The target was ribose-5-phosphate isomerase from Candidatus Paceibacterota.

Target sequence: MLPHIYIAADHGGFDQKRILIQFLTSKGYTVTDCGADTLDPEDDYPHIVAKLAAKMKKQVVDQPAFAILLCRSGAGMSMAANRFSHLRAVTAASEEQVRHAREHNNANVLALSADWLSVEEQKGMLLKFLTTPFSDKPRHIRRVQQLTTLG

Starting binder sequence: GIEEAVDYRIGRIKKRAKKNRKQFKKLLKKNKKAKDPNEMSIETFVSIYADYFVQQISKKYKLSVKQVLEAKKLFKKKMRELIKEFQ

Structure prediction before any mutation:
Amino acid sequence: MLPHIYIAADHGGFDQKRILIQFLTSKGYTVTDCGADTLDPEDDYPHIVAKLAAKMKKQVVDQPAFAILLCRSGAGMSMAANRFSHLRAVTAASEEQVRHAREHNNANVLALSADWLSVEEQKGMLLKFLTTPFSDKPRHIRRVQQLTTLG
Amino acid sequence: GIEEAVDYRIGRIKKRAKKNRKQFKKLLKKNKKAKDPNEMSIETFVSIYADYFVQQISKKYKLSVKQVLEAKKLFKKKMRELIKEFQ
């Protein structure tokens, strides 16, 4: 099976989330929508990220899982996700930054900006994220292990 | 040990692949023909699986860097063997 994708957005990324779900489904990915379920201008991204983190932690270990987070800038979503030891989140502005985060940091969460990225840029970054393996370099493995023990 | 942890994960993946045999075979056939850089090749598929599950094994058993590399190599080998059973 292709990796299972968990996706969430606050009000700032609500419309983009729906577009990206359709795109990813068309590519054959199974997608779990972790909310928000409705457009709520008052929603709080830390609560949305916590719900996604809980769903990913409960996943049965029979396929890889990745998470996609959407809001206006993406920065707050990454900050929230990185509070959870099973998540390694990056906010990226380009496909090259996404490739780097996968190869060097084994990122499993990609935060995308609805305000600063076009839908086509988001799609390209998503595909780069989902098709780039982590490296076999000892220094990268060591540093990712160190991330697991912080906090 | 490590081989037992890898075998457990591979066994669960195999059980799911058998349960979804038709879908899994379709995915493998598509990836074998993939020439689009945005589509997942079989080797990328194997690598992504190894990256994910060996990270979990490494965390659970506190593997050294050398043990992680050995586990990834073993996982990829067994994953390729599993894929051949469905091709």
């Amino acid at each position: 099976m292709l990796p299972h994708i968990y996706i969430a957005a606050d009000h700032g990324g609500f419309d983009q989330k729906r577009i990206l779900i359709q795109f990813l489904t068309s590519k054959g990915y199974t997608v779990t929508d972790c909310g928000a379920d409705t457009l709520d201008p008052e929603d709080d991204y830390p609560h949305i990220v916590a719900k996604l983190a809980a769903k990913m932690k409960k996943q049965v270990v029979d396929q890889p899982a990745f998470a996609i987070l959407l809001c206006r800038s993406g920065a707050g979503m990454s900050m929230a996700a990185n509070r959870f030891s099973h998540l390694r989140a990056v906010t990226a502005a380009s496909e090259e930054q996404v490739r780097h985060a996968r190869e060097h940091n084994n990122a499993n969460v990609l935060a995308l900006s609805a305000d600063w990225l076009s839908v086509e840029e988001q799609k390209g970054m998503l595909l780069k994220f989902l098709t780039t393996p982590f490296s076999d370099k000892p220094r990268h493995i060591r540093r990712v292990q160190q991330l697991t023990t912080l906090g | 040990g490590i081989e037992e942890a890898v075998d457990y994960r591979i066994g669960r993946i195999k059980k799911r692949a058998k349960k979804n045999r038709k879908q899994f075979k379709k995915l493998l056939k598509k990836n074998k023909k993939a020439k689009d850089p945005n589509e997942m090749s079989i080797e990328t598929f194997v690598s992504i699986y190894a990256d994910y599950f060996v990270q979990q094994i490494s965390k659970k058993y506190k593997l050294s860097v050398k043990q992680v590399l050995e586990a990834k190599k073993l996982f990829k080998k067994k994953m390729r063997e599993l894929i051949k059973e469905f091709q």

All structures and binding outcomes below are a model's in silico predictions, not measurements.

## Variant 1: R9E/Q23R/Y49L

Binding-wise, R9E/Q23R/Y49L was predicted to be severely impaired relative to the starting design, the first parent sequence. In helix 3, Y49 had hydrogen-bonded to the backbone of target M1 and rested against Q63 and P64, whereas leucine reached only P64. In helix 1, E9 lost contact with target V61 and placed a negative charge near D62, while R23 in helix 2 left target M1. Both repulsion and lost contacts may have contributed.

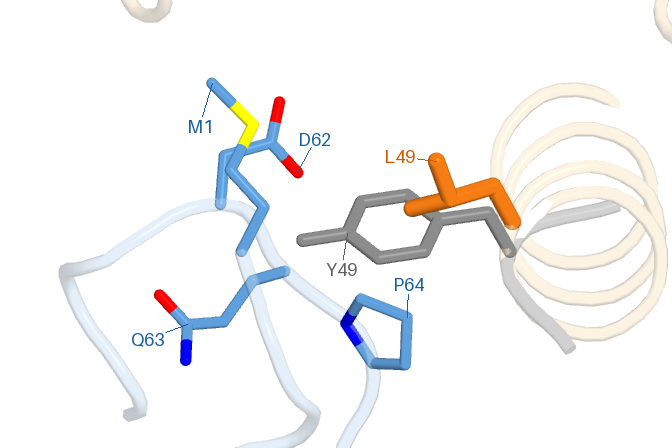
Y49L beside target M1, Q63 and P64, with the old side chain gray, the new one orange and target residues blue. Dashes in these pictures mark polar contacts in a single prediction; the text follows the consensus of the predictions, so the two can differ.

## Variant 2: F53H/Q55A/V65I

Predicted binding after F53H/Q55A/V65I was about the same. In helix 3, H53 traded broad packing over target V61 to P64 for contact with D62, including a backbone hydrogen bond that may have compensated. Q55 had only grazed the target. In helix 4, I65 kept target P138 and R142 but lost I141. The parent sequence was retained.

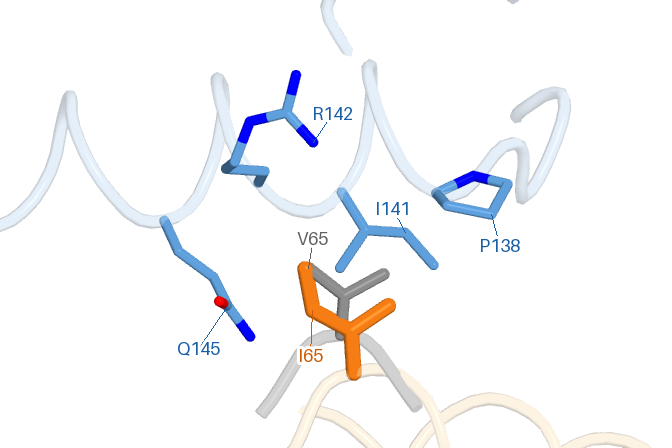
V65I near target P138, I141 and R142.

## Variant 3: R9F/P37E/N38K

In the R9F/P37E/N38K variant, modelled recognition of the target was better. In the loop before helix 3, P37 had scarcely met the target, but E37 formed a salt bridge with target K128 and a backbone hydrogen bond to T131. K38 kept the contact with target L127 and added a salt bridge to E95. F9, like arginine, lay against target V61. The complementary charges were the likeliest source of the gain, and this variant became the parent sequence.

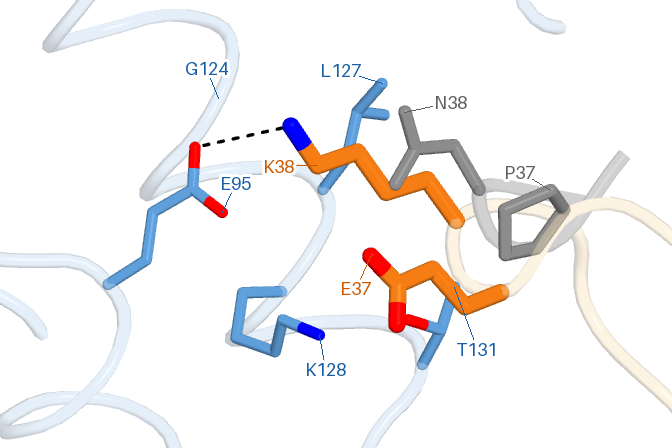
N38K and P37E with target E95, L127, K128 and T131.

## Variant 4: M40N/V65W

M40N/V65W was expected to weaken binding. Loop residue M40 had made a hydrophobic contact with target L2; the shorter, polar asparagine lay against T131 instead. W65, despite its bulk, kept target P138 and I141 but lost R142. Either change could have been responsible.

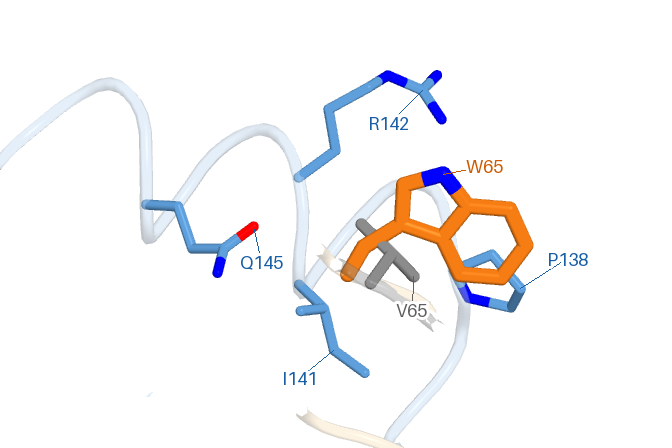
V65W near target P138, I141 and R142.

## Variant 5: R12P/Y52A

Binding-wise, R12P/Y52A was predicted to be impaired. In helix 3, Y52 had covered target V61, Q63 and P64 and hydrogen-bonded to the backbone of target Q59 and V60. Alanine touched only P64. P12 lost the salt bridge to target D62 and, lacking an amide hydrogen, may also have strained helix 1.

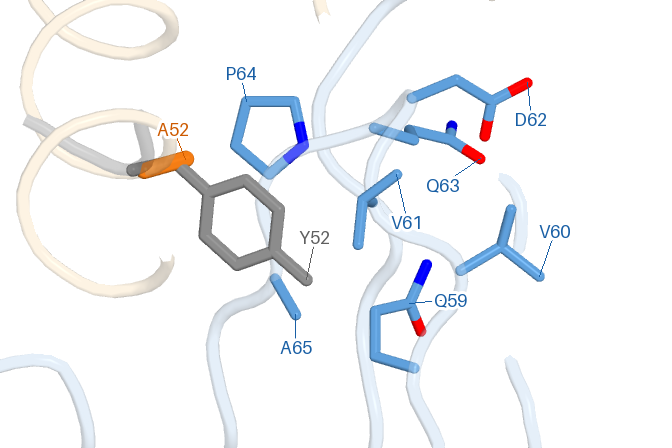
Y52A alongside target residues Q59 to A65.

## Variant 6: R12K/E39N/S47F

Computed binding after R12K/E39N/S47F was weaker. K12 kept its positive charge but lost the salt bridge to target D62 and the contact with V61. Loop position 39 remained peripheral, while F47 in helix 3 gained packing against target P133. Binder F9 also parted from target V61, so loosening of helix 1 was one possible cause.

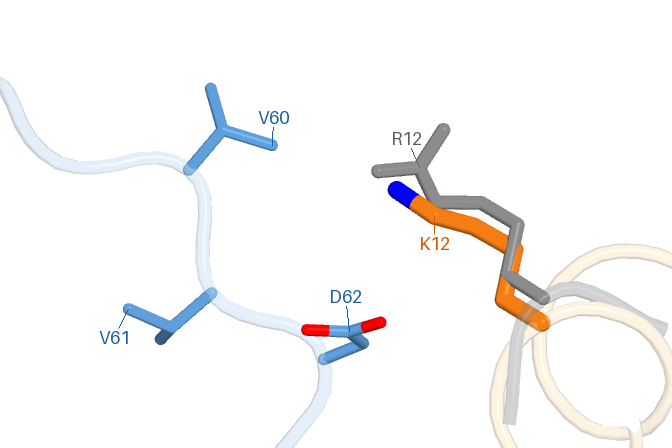
R12K near target V60, V61 and D62.

## Variant 7: L27M/S47D

In the L27M/S47D variant, predicted recognition of the target was essentially intact. M27 in helix 2 met target M1 and L2 just as leucine had, as befitted a similar hydrophobic side chain. D47 leaned on target P133, which serine had only brushed, without evident benefit. The parent sequence stayed in place.

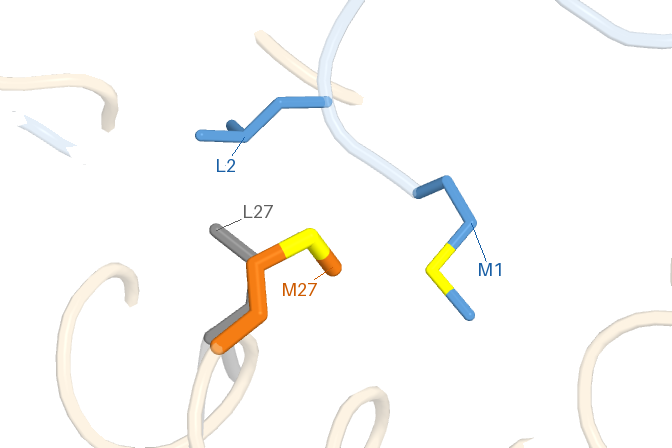
L27M beside target M1 and L2.

## Variant 8: T44K/K59E

T44K/K59E was expected to improve binding. Both mutations lay in helix 3. K44 preserved threonine's packing on target T131 and P133. Binder K59 had made little contact in the parent sequence, whereas glutamate formed a salt bridge with target R88. This charge pairing plausibly explained the gain, although it was not tested alone and binder R12 lost its bridge to target D62. The variant became the new parent sequence.

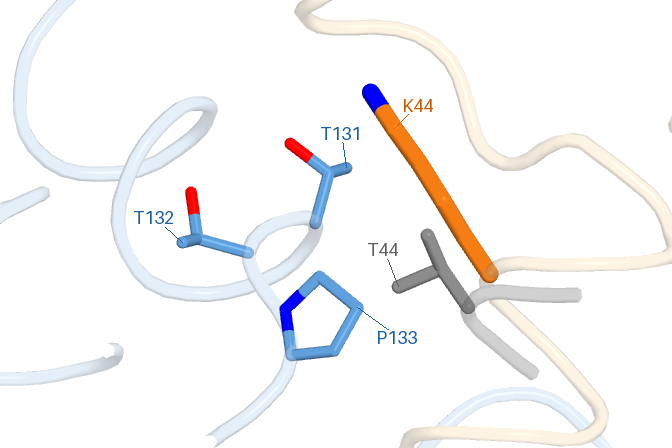
T44K beside target T131, T132 and P133.

## Variant 9: R16K/M40Q

Binding-wise, the R16K/M40Q variant was impaired in the model. K16 in helix 1 reproduced arginine's contacts, including the salt bridge to target D62 and the hydrogen bond to Q63. Q40 kept target L2 but lost T131. These small differences did not clearly explain the result, though a polar residue had again replaced M40.

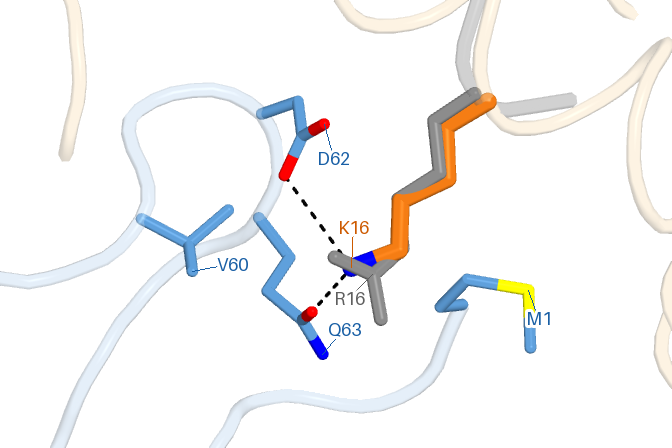
R16K near target M1, D62 and Q63.

## Variant 10: R12K/F53Y/K76R

Predicted binding after R12K/F53Y/K76R was about the same. Y53 still covered target V61 and P64, exchanging other packing for hydrogen bonds to the backbone of V61 and Q63. R76 in helix 4 preserved the salt bridge to target D136, and K12 touched target V61 and D62. These conservative mutations appeared tolerable but were not carried forward.

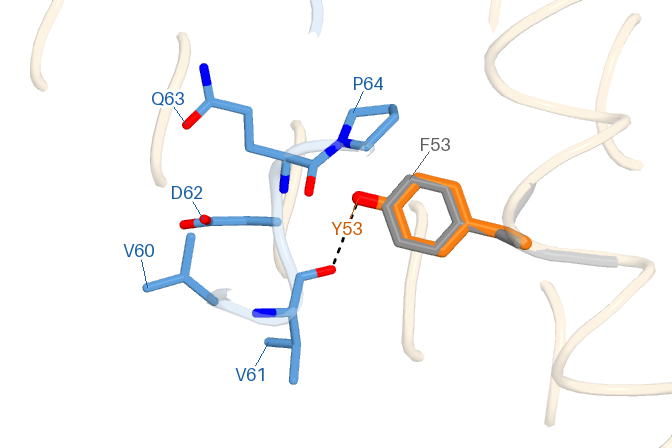
F53Y alongside target residues V60 to P64.

## Variant 11: K38G/Y49R

In the K38G/Y49R variant, modelled recognition of the target was poorer. Glycine, having no side chain, forfeited the salt bridge to target E95 and most contact with L127 and K128. R49 kept the hydrogen bond to target M1 but, like L49 earlier, lost Q63, suggesting that the tyrosine ring fitted this surface better.

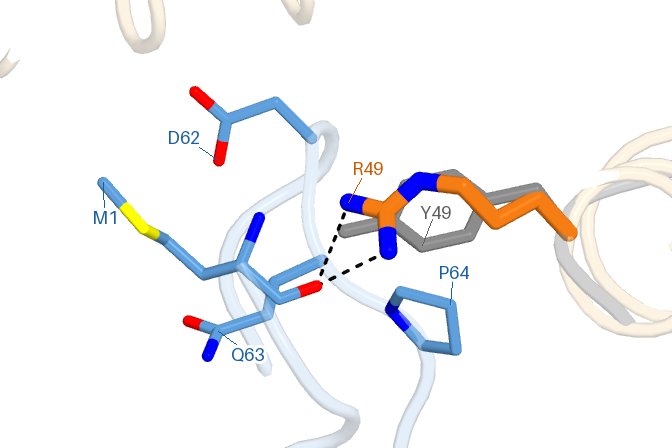
Y49R near target M1, Q63 and P64.

## Variant 12: E37R/M40A/K76N

E37R/M40A/K76N was expected to weaken binding greatly. None of the new residues kept steady contact with the target. The charge reversal at 37 removed the salt bridge to target K128, A40 lost L2 and T131, and neutral N76 lost the bridge to D136. Binder K38 also separated from target E95, suggesting that the loop's contacts depended on one another.

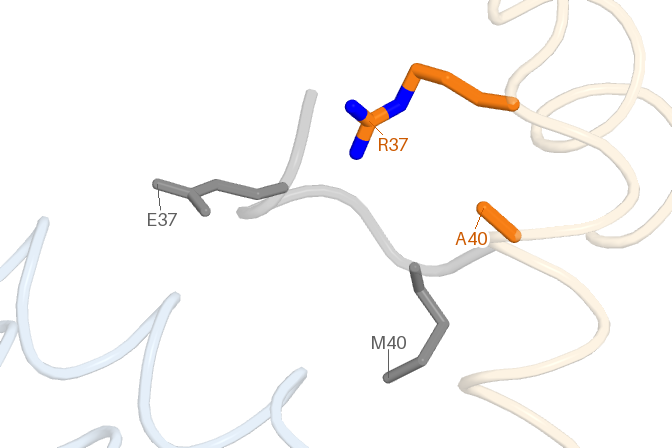
M40A and E37R, with the old binder laid onto the new pose and no target residue close enough to be drawn.

## Variant 13: K38L/Y52T/E59K

Binding-wise, K38L/Y52T/E59K was predicted to be impaired. L38 still lay against target L127 and K128 but could not pair with E95. Restoring lysine at binder position 59 abolished the salt bridge to target R88, and the small T52 kept target P64 but lost A65. The result was consistent with a role for both charge pairs, without isolating either.

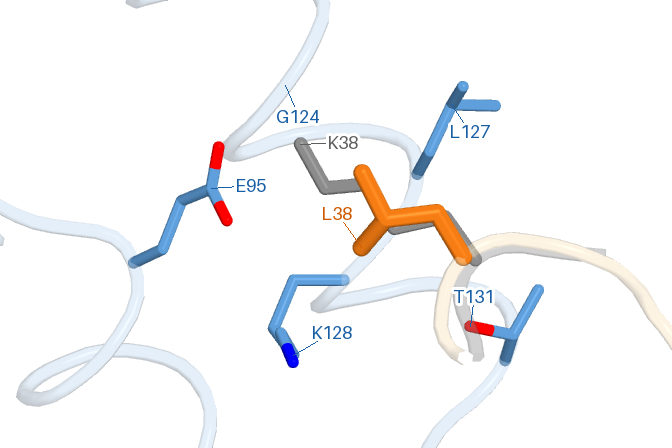
K38L near target E95, L127 and K128.

## Variant 14: I13G/F45E/Y52R

Computed binding after I13G/F45E/Y52R was far weaker, and the model could not place the binder reliably. In the parent sequence, I13 of helix 1 had touched target D62, while F45 and Y52 of helix 3 had rested on target M1 and on P64 and A65, respectively. Replacing these residues with glycine and charged side chains may have disrupted the interface, the fold or both.

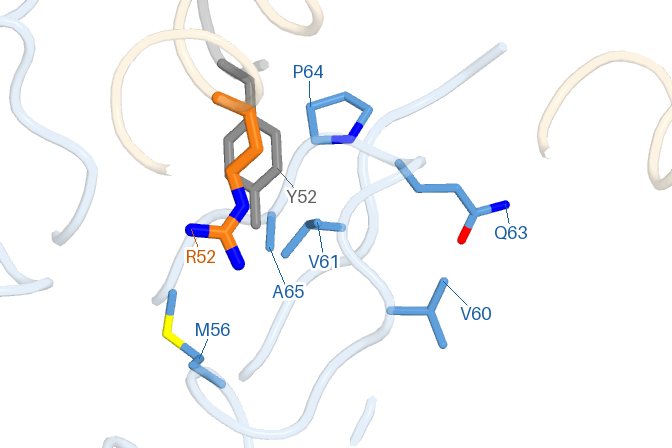
Y52R with target V61, Q63, P64 and A65.

## Variant 15: R16Y/D51M/Y52H

In the R16Y/D51M/Y52H variant, predicted recognition of the target was poorer. Y16 kept target M1 but lost the polar bonds to D62 and Q63. In helix 3, M51 removed a negative charge near target D136, yet could not hydrogen-bond to the F134 backbone as aspartate had. H52 gained a bond to the target Q63 backbone but lost A65. The gains apparently did not offset the losses.

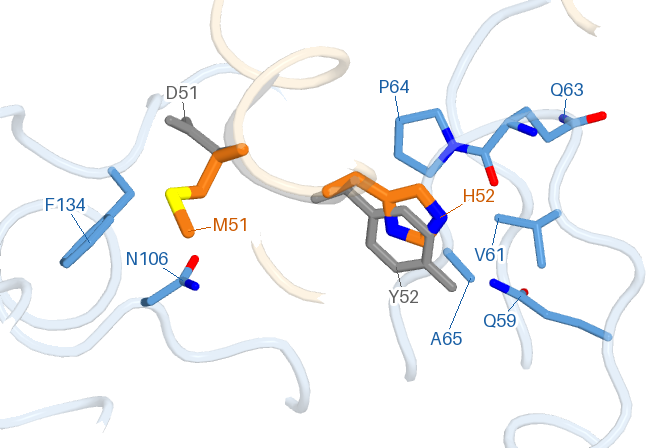
Y52H and D51M with target Q63, P64, A65 and F134.

## Variant 16: S64T/V65A

S64T/V65A was expected to leave binding roughly as it was. Loop position 64 only skimmed target Q145 with either side chain. Alanine at binder position 65 kept target I141 but lost P138 and R142, while binder L69 picked up P138. A neighbor may thus have covered for the smaller residue. The parent sequence was kept.

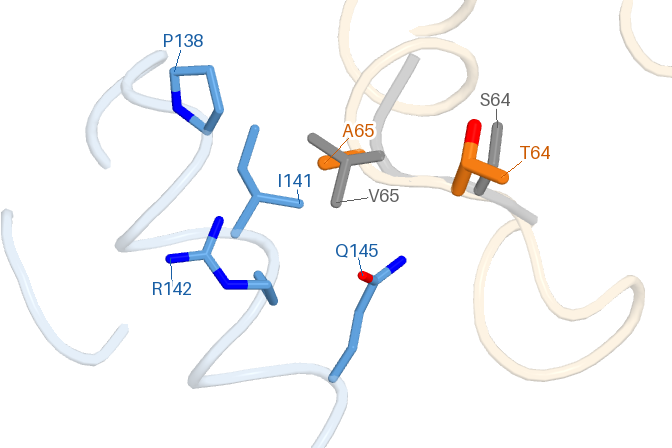
V65A and S64T near target P138, I141, R142 and Q145.

## Variant 17: F24L/K38F/Y52L

Binding-wise, F24L/K38F/Y52L was predicted to be severely impaired. F38 lay against target E95, L127 and K128 but made no salt bridge. L52 shifted from target A65 toward D62 and Q63, and binder R16 lost its hydrogen bond to target Q63. Position 24 in helix 2 remained marginal to the interface. Hydrophobic contact seemed a poor substitute for charge at 38, though the other mutations may have shared the cost.

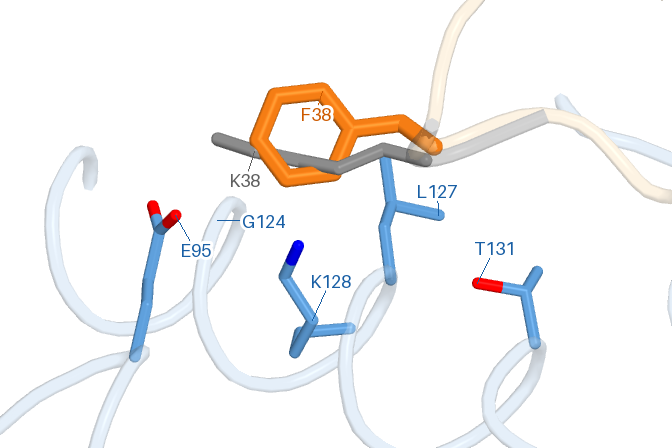
K38F near target E95, L127 and K128.

## Variant 18: F24N/D51Q/L63I

Computed binding after F24N/D51Q/L63I was far weaker. Q51 touched target N106 and F134 but, like M51, lost the backbone hydrogen bond to F134. N24 gained a bond to the target M1 backbone, and loop residue I63 kept its main-chain bond to target Q145. The contacts did not account for so large a decline; losing F24 may have disturbed the binder's own packing.

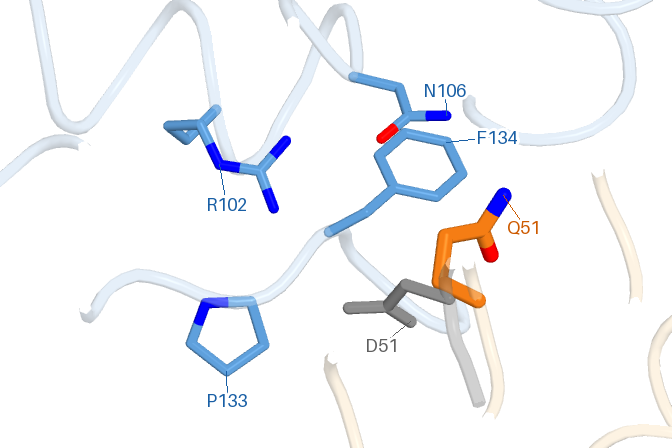
D51Q near target R102, N106, P133 and F134.

## The resulting design

The best design was variant 8, which carried R9F/P37E/N38K/T44K/K59E. Its interface was modelled with confidence, and it was predicted to bind better than the starting design.

Final binder sequence: GIEEAVDYFIGRIKKRAKKNRKQFKKLLKKNKKAKDEKEMSIEKFVSIYADYFVQQISEKYKLSVKQVLEAKKLFKKKMRELIKEFQ

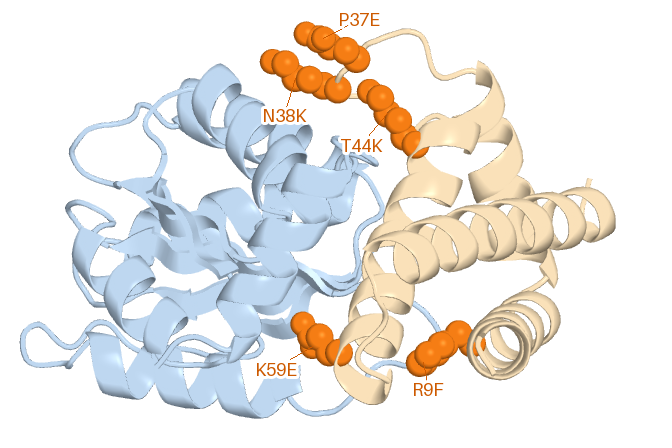
The final complex, with the target pale blue, the binder pale orange and the side chains that differ from the start as orange spheres.

Because mutations were always combined, preferences at single positions remained inferences. The predictions favored a binder whose helix 3 laid hydrophobic and aromatic side chains (F45, I48, Y49, Y52 and F53) across the target's N-terminus and its V61 to F66 segment, supported by M40 against target L2. Every variant that replaced M40, Y49 or Y52 fared worse. Short, acidic D51 was preferred for its hydrogen bond to the target F134 backbone, despite the nearby D136.

Around this center, the predictions favored complementary charges: acidic binder residues at 37 and 59 for target K128 and R88, and basic ones at 16, 38, 72 and 76 for target D62, E95 and, for the last two, D136. Position 53 tolerated histidine or tyrosine, 27 methionine, and 65 alanine or isoleucine. The changes to avoid were reversing or neutralizing the paired charges, placing an acid at position 9 near target D62, putting proline or glycine into helix 1, and shrinking or charging the side chains at the center of the interface.